Side-chain swaps in a nanobody against a halobacterial output domain

The surface covered by this nanobody combined a helical face, the exposed edge of a β-strand and the loops beside them, with acidic residues bordering a hydrophobic patch. It belonged to the Halobacterial output domain-containing protein, from Halobacteria.

Target sequence: MVGGELQVSEGVVRAVARRTHRDETELPPLYDQIDPGALDSLINGMTDGEVSFAYAGCDITVGSDGSVHVGDRRTVGPGSVPASGD

Starting nanobody: QVQLQESGGGLVQAGGSLRLSCAASGRTSILFLMGWFRQAPGKEREFVAAVVLRGGITYYADSVKGRFTISRDNAKNTVFLQMNSLKPEDTAVYYCAGYTGKDLRYWRSNIDYWGKGTQVTVSS

In silico complex, binder last:
């Protein structure tokens, strides 16, 4: 294991790149759509629960363990946050 | 100076639904996050759900995820808590909360504004 701490925001970008089969450089900047500092500080301070947001046309869910799930905007299972119906 | 006003509480049978609203007024532009906490008799106040007002990041406690949905209107002055599949253990006074800081590591212990609360009672 290499020392240091991964930022959850970096993990989100990597997960979306993998899901959409794109290089990370092809994705919109995360900071244009959400505040990465808010995301990272929220996750670092939580002990339980689940965080959700939209990014790059995907619905993102992050667990308190740092796990990242990427789905489309309307089909995330239990624990998901419904997106607007449009 | 921000005022938070909850509405939508009441009595509902287990399995039912309620929708809470929280209207923010005053200097609402200073708010970074709004959320919901609840307190049952004899228990400590606990976090339920929150939304970061810029970008729409949502956060749910494990006890409510999949059943509760936090949302807000496009005007950003009102947040809602849609509560589905209600259980007797959801019985509590629900408080709207407002937070003005941008660092969210300790936001739950540093809430800047509280509503007066609205009672939700779930009968079995």
């Amino acid at each position: 294991m290499v020392g240091g701490e991964l930022q959850v925001s970096e993990g989100v970008v990597r997960a979306v790149a993998r899901r959409t089969h794109r290089d990370e450089t092809e994705l919109p900047p995360l900071y244009d759509q959400i505040d990465p500092g808010a995301l990272d500080s929220l996750i670092n301070g939580m002990t339980d629960g689940e965080v959700s947001f939209a990014y790059a046309g995907c619905d993102i869910t992050v667990g308190s363990d740092g796990s990242v799930h990427v789905g489309d905007r309307r089909t995330v299972g239990p624990g998901s946050v419904p997106a607007s119906g449009d | 100076q921000v005022q938070l006003q909850e509405s939508g509480g009441g009595l509902v049978q287990a399995g039912g639904s309620l929708r809470l609203s929280c209207a923010a007024s005053g200097r609402t532009s200073i708010l970074f996050l709004m959320g919901w906490f609840r307190q049952a008799p004899g228990k400590e106040r606990e976090f339920v759900a929150a939304v970061v007002l810029r970008g729409g990041i949502t956060y749910y406690a494990d006890s409510v995820k999949g059943r509760f949905t936090i949302s807000r209107d496009n005007a950003k002055n009102t947040v809602f808590l849609q509560m589905n599949s209600l259980k007797p253990e959801d019985t509590a006074v629900y408080y709207c909360a407002g937070y003005t800081g941008k660092d969210l590591r300790y936001w739950r212990s540093n809430i800047d504004y509280w509503g007066k609360g609205t009672q939700v009672t779930v009968s079995s």

Residues are numbered sequentially along each chain, without an antibody numbering scheme. Every structure here was predicted, and every binding outcome was computed from those structures rather than measured.

At the start, the binder's CDR2 loop and adjoining framework paired with the target's strand at E50 and S52, while CDR3 lay against the helix around S41. Each design was made from the best one so far, the current lead, and compared with it. The starting nanobody was the first lead.

Design 1. The Y59F+L104Y variant's predicted binding fell far below the current lead's. In CDR2, Y59 had rested against target L42, M46, G49 and V51 and hydrogen-bonded to the D48 backbone, while L104 in CDR3 had covered target A38, S41 and L42. The swaps removed a hydroxyl at one site and added a bulky ring at the other. No reliable binding arrangement emerged, and neither swap could be blamed alone.

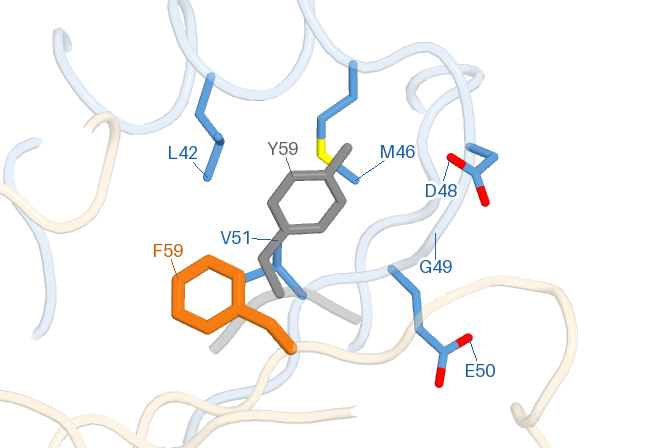
Binder swap Y59F is shown with the old side chain gray, the new one orange, and target residues including L42, M46 and D48 blue. In every panel, a dashed line is a polar contact in that particular model; some don't hold up in repeat predictions, and the text doesn't count them.

Design 2. The R54N+G55R variant lost much of its predicted affinity. In CDR2, R54 had formed a salt bridge with target D35, and G55 had grazed target Q33 and I34. Moving the positive charge along by one residue may have broken that pairing or crowded the loop, but the modelled complex was too uncertain to tell.

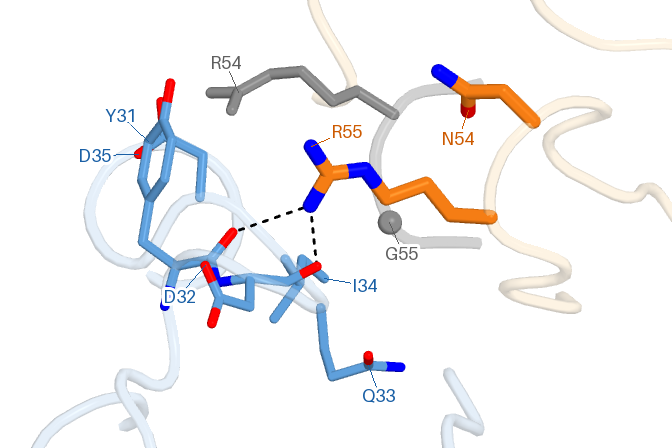
Binder swaps R54N+G55R appear beside the target stretch from Y31 to D35.

Design 3. G55Y+Y59S was computed to be a strongly affinity-reducing change. The new Y55 leaned on target I34 and D35, but the short S59 only skimmed the patch that tyrosine had covered. Binder F32 also lost target A38, I57 lost target F53, and L104 lost its backbone hydrogen bond to target S41. The added ring may have made its contacts at the expense of others.

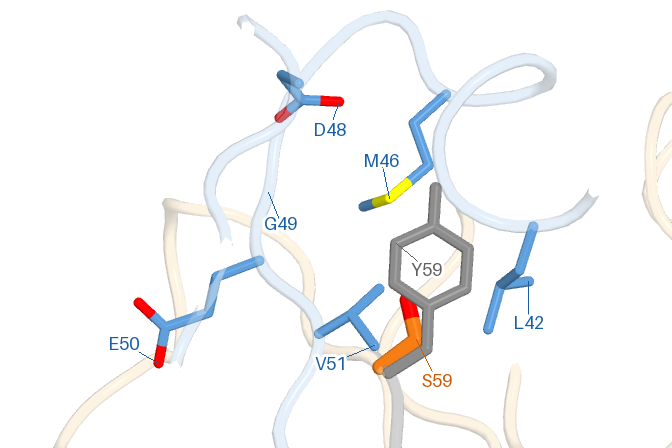
Binder swap Y59S is shown near target L42, M46, E50 and V51.

Design 4. For predicted binding, G56N+R105L was very harmful. G56 in CDR2 had brushed target S52, and R105 in CDR3 had lain against target S41 and N44. The variant could not be placed with confidence. Asparagine may have restricted the loop, or leucine may have suited those polar neighbors poorly.

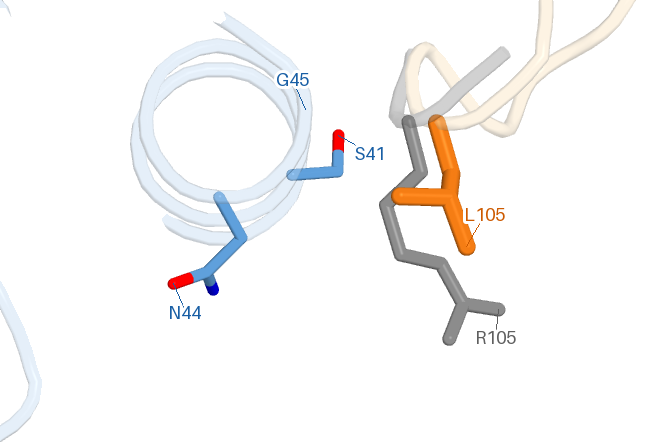
Binder swap R105L, laid onto the earlier design's pose, is shown by target S41, N44 and G45.

Design 5. The Y59P+L104F variant's predicted binding paralleled the current lead's, and the swaps were not kept. Of the tyrosine's partners, P59 retained only target L42. F104 still covered target A38, S41 and L42, without the backbone hydrogen bond. Binder F32 lost target A38, but I57 reached target L42 and V51, and R105 formed a salt bridge with target E5, so gains may have offset losses.

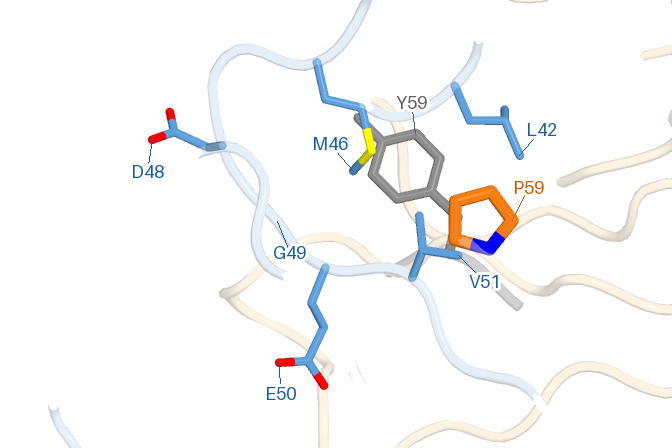
Binder swap Y59P is shown against target L42, M46, D48 and V51.

Design 6. The Y59F+D103N variant was predicted to lose affinity sharply, and its new contacts could not be trusted. Phenylalanine again lacked the hydroxyl to bond with the target's D48 backbone, while asparagine removed a CDR3 charge at the fringe of target S41. Both designs containing Y59F had now fared badly, although neither isolated it.

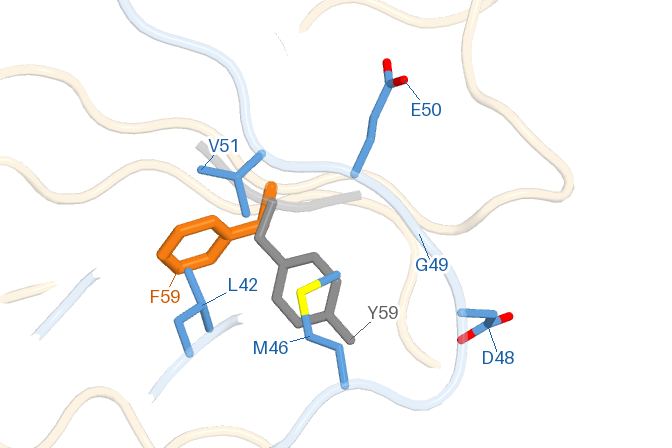
Binder swap Y59F is shown near target M46, D48, G49 and V51.

Design 7. In the modelled complex, D103F+L104D was a strongly affinity-reducing change. Binder D103 had only grazed target S41, whereas L104 had covered the nonpolar target residues A38 and L42. Burying a carboxylate there would probably be costly, but no dependable structure emerged, and the new ring at 103 could also have contributed.

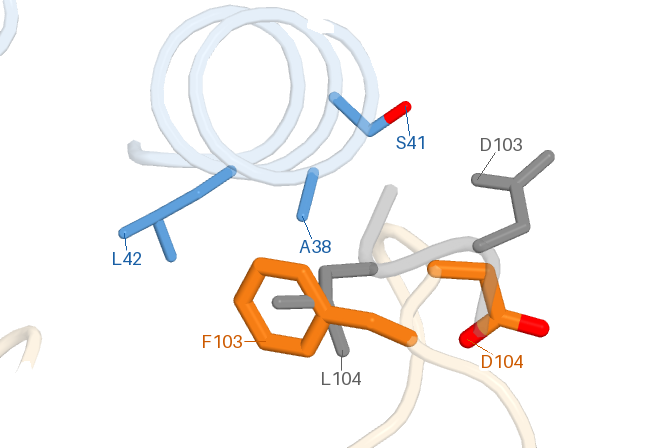
Binder swaps D103F+L104D appear beside target A38, S41 and L42.

Design 8. For predicted binding, T58A+Y59S was beneficial, and this design became the current lead. In CDR2, A58 gave up threonine's side-chain hydrogen bond to target S52 but kept the backbone pairing. S59 retained contact with target L42, and binder R105 gained a salt bridge to target E5. The large tyrosine was evidently dispensable here, which cast suspicion on G55Y in design 3.

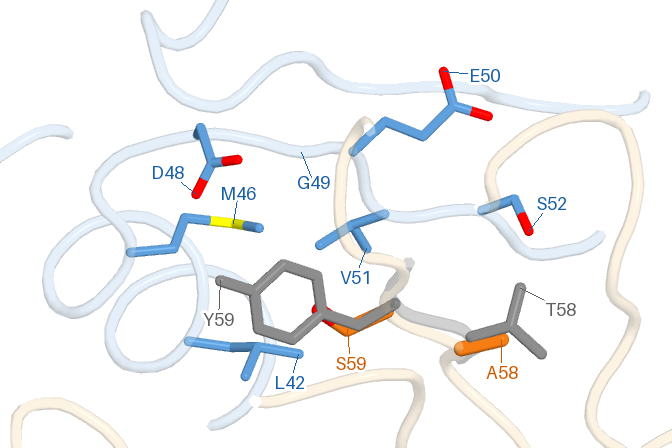
Binder swaps T58A+Y59S are shown with target L42, M46, V51 and S52.

Design 9. The I57P+R105G variant greatly underperformed the current lead in predicted binding. I57 in CDR2 had nestled among target I34, L39 and F53, while R105 had engaged target E5 and S41. No convincing arrangement was found. Proline may have distorted the backbone beside the paired strand, and glycine left no side chain for a salt bridge.

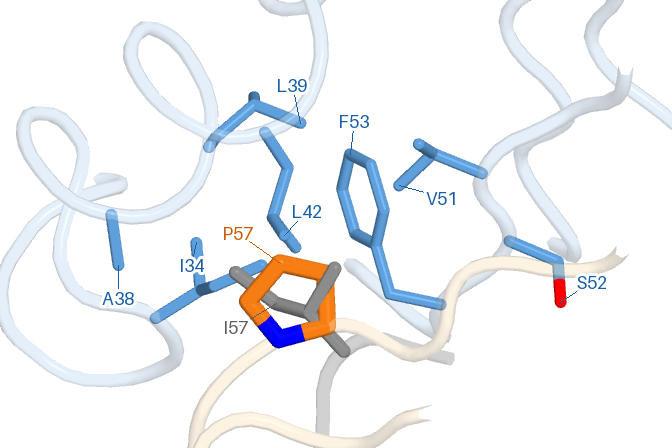
Binder swap I57P is shown among target I34, L39, V51 and F53.

Design 10. The S59R+R105Y variant lost a great deal of computed affinity, and its placement was uncertain. The first swap put a long, charged side chain where serine had met the hydrophobic target residue L42. The second removed the charge that had paired with target E5. Either could have accounted for the decline.

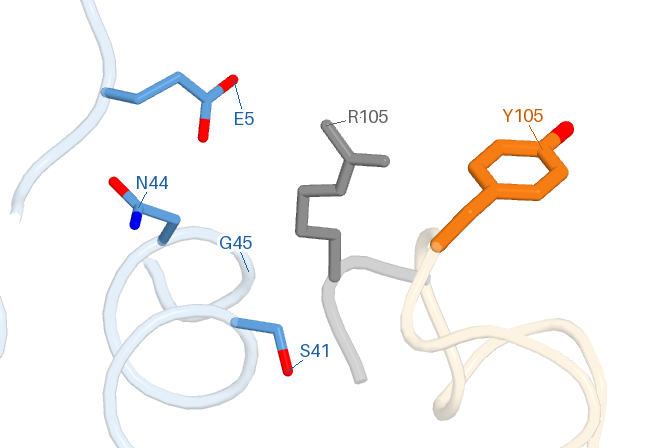
Binder swap R105Y, superimposed on the earlier design's pose, appears with target E5, S41 and N44.

Design 11. L104H alone was predicted to be a strongly affinity-reducing change. Histidine still met target S41 but lost the hydrogen bond to it, along with contact to A38 and L42. The binder shifted, bringing its I57 onto those two residues and taking its R105 away from target E5 and S41. A polar ring was probably a poor match for this nonpolar part of the helix.

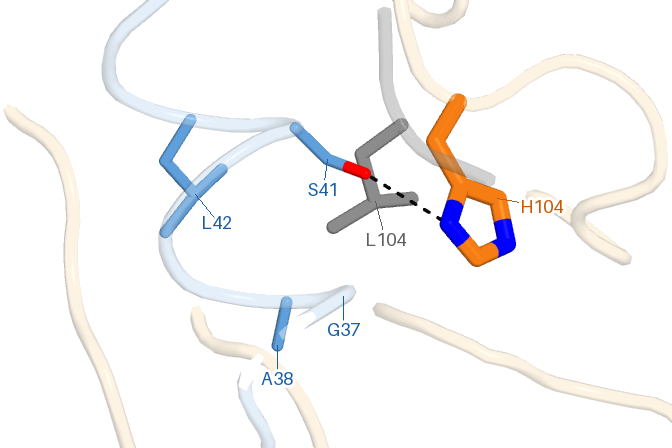
Binder swap L104H is shown beside target G37, A38, S41 and L42.

Design 12. For predicted binding, I57M was beneficial, and it was carried into the current lead. Methionine kept isoleucine's contacts with target I34, L39 and F53 and extended to A38 and V51. Its longer, flexible chain probably filled this hydrophobic pocket more completely. Elsewhere, the backbone of binder D62 gained a hydrogen bond to target D48, and R105 left target S41.

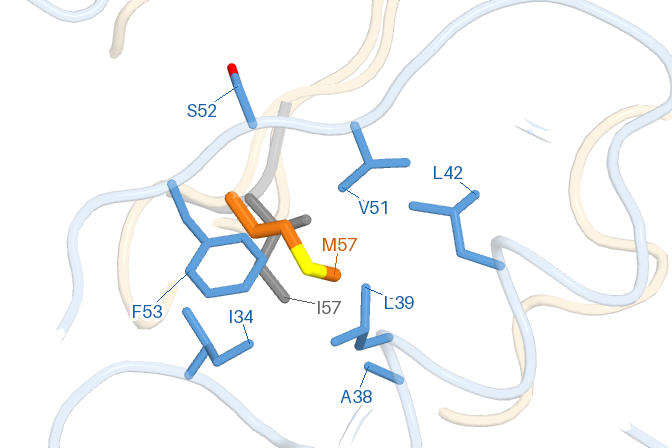
Binder swap I57M is shown among target I34, A38, L39, V51 and F53.

Design 13. The F32M+D103H variant suffered a large loss of predicted affinity. F32 in CDR1 had rested on target A38, and D103 had made only glancing contact with target S41. Methionine may have been a poor substitute for the flat ring, but without a reliable structure the cause remained open.

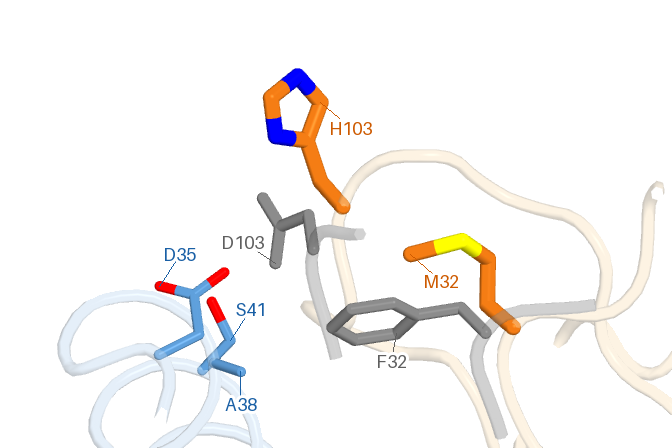
Binder swaps F32M+D103H appear near target D35, A38 and S41.

Design 14. I30S+S59T was computed to be an affinity-enhancing change, and both swaps entered the current lead. In the preceding lead, S59 had touched target V51. T59 instead met target L42 and hydrogen-bonded to the E50 backbone, although binder D62 lost its bond to target D48. Threonine's methyl and hydroxyl plausibly suited this mixed surface. Position 30 in CDR1 made no lasting contact before or after, but an indirect contribution remained possible.

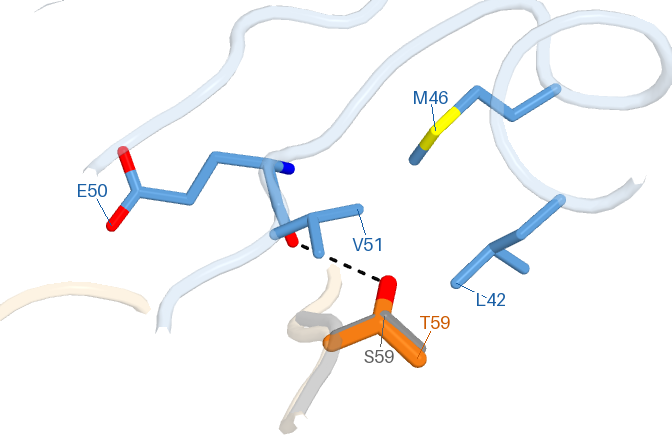
Binder swap S59T is shown with target L42, M46, E50 and V51.

Design 15. The R54H+A58T variant's predicted binding trailed the current lead's by a wide margin. In that lead, R54 hydrogen-bonded to the backbone of target Y31, whereas the shorter histidine found no stable partner. T58 preserved the backbone pairing with target S52, and binder W107 gained contact with target L42. Losing arginine's reach seemed the likelier cause, though the swaps were not separated.

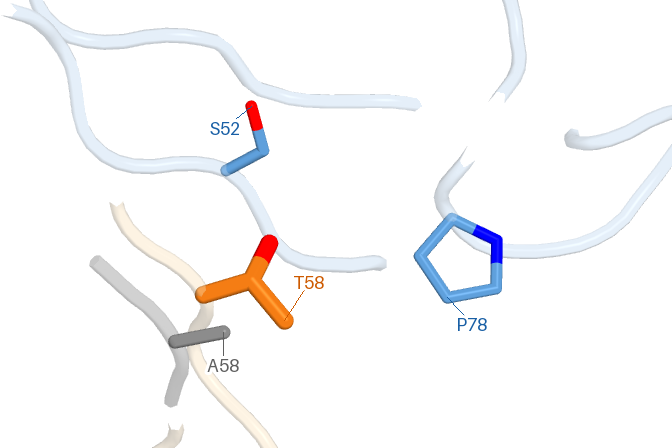
Binder swap A58T is shown near target S52 and P78.

Design 16. For predicted binding, L104I was very harmful. Isoleucine still covered target A38, S41 and L42, but the backbone hydrogen bond to S41 disappeared. Binder F32 lost target A38, T59 lost target L42, and M57 traded target I34 for L42. Since design 5 had tolerated losing that hydrogen bond, branching close to the backbone may have mattered by unsettling the wider fit.

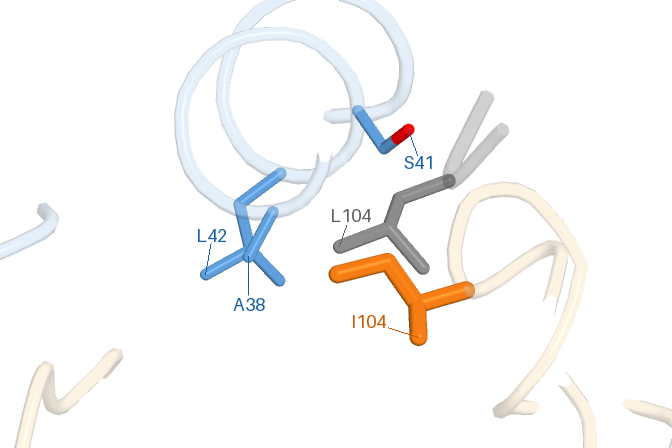
Binder swap L104I is shown against target A38, S41 and L42.

Design 17. The G55V variant's predicted binding fell far short of the current lead's. Valine pressed on target I34, which glycine had only brushed, while binder M57 lost that contact. Binder R54 regained its salt bridge to target D35, but K65 lost its bridge to target E50, and L104 its hydrogen bond to target S41. As in design 3, a side chain at 55 seemed to disturb contacts across the interface.

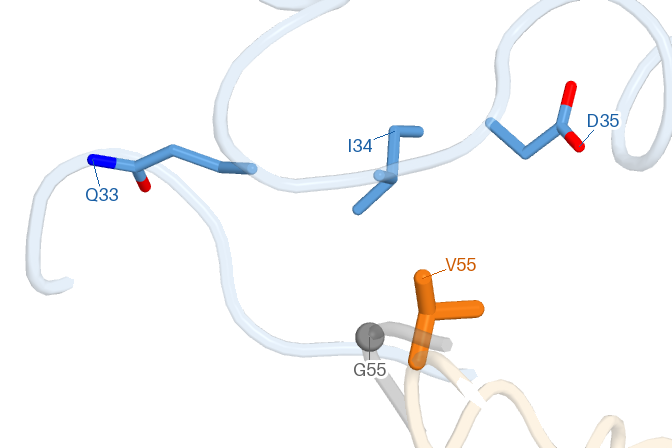
Binder swap G55V is shown beside target Q33, I34 and D35.

Design 18. The F32K+G56A variant lost predicted affinity. Lysine gave up the ring's contact with target A38, and alanine merely skimmed target Q33 and F53 in addition to S52. Binder R105 recovered its salt bridge to target E5, but T59 left target L42 and L104 left target S41. A charged residue probably suited the nonpolar A38 poorly, although alanine may also have constrained CDR2.

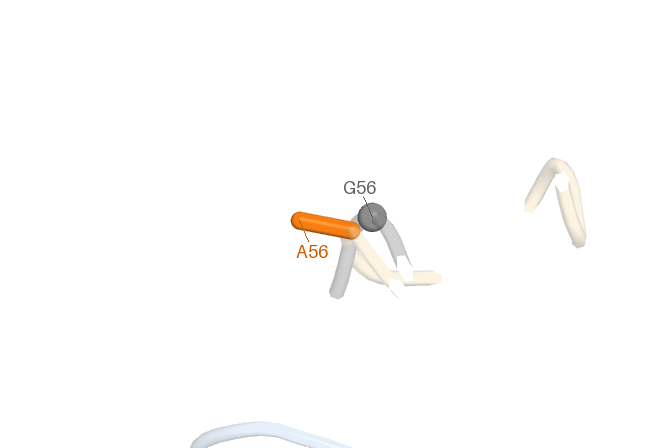
Binder swap G56A is shown with no target residue close enough to be drawn.

The best design overall was design 14, which differed from the start by I30S+I57M+T58A+Y59T. It was predicted to bind far better than the starting nanobody, and its interface was modelled with confidence.

Final sequence: QVQLQESGGGLVQAGGSLRLSCAASGRTSSLFLMGWFRQAPGKEREFVAAVVLRGGMATYADSVKGRFTISRDNAKNTVFLQMNSLKPEDTAVYYCAGYTGKDLRYWRSNIDYWGKGTQVTVSS

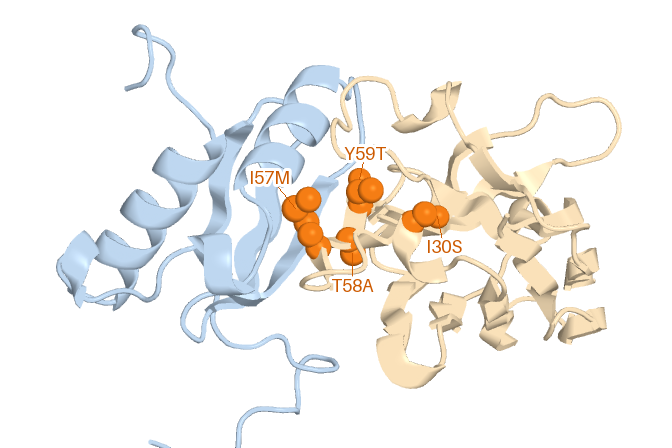
The whole final complex is shown with the target pale blue, the binder pale orange and the side chains that differ from the start as orange spheres.

The predictions favored a binder that paired with the target's strand while covering the hydrophobic surface beside it. The backbones of binder A58 and Y60 bonded to target S52 and E50, supported by framework K65 pairing with target E50 and D62 bonding to target G49. Binder position 57 did best with flexible, hydrophobic methionine in the pocket around target I34, L39 and F53. Position 59 accepted small residues, with threonine offering both a nonpolar contact and a hydrogen bond. Position 104 favored leucine against the helix, although phenylalanine was tolerated alongside Y59P. Paired swaps suggested, less firmly, keeping an aromatic ring at 32, arginine at 54 and glycine at 56.

The clearest things to avoid, according to the predictions, were added bulk at binder G55 and polar or β-branched side chains at 104. Every design that replaced binder D103 or R105 also fared badly, though always with a second swap that could have been responsible.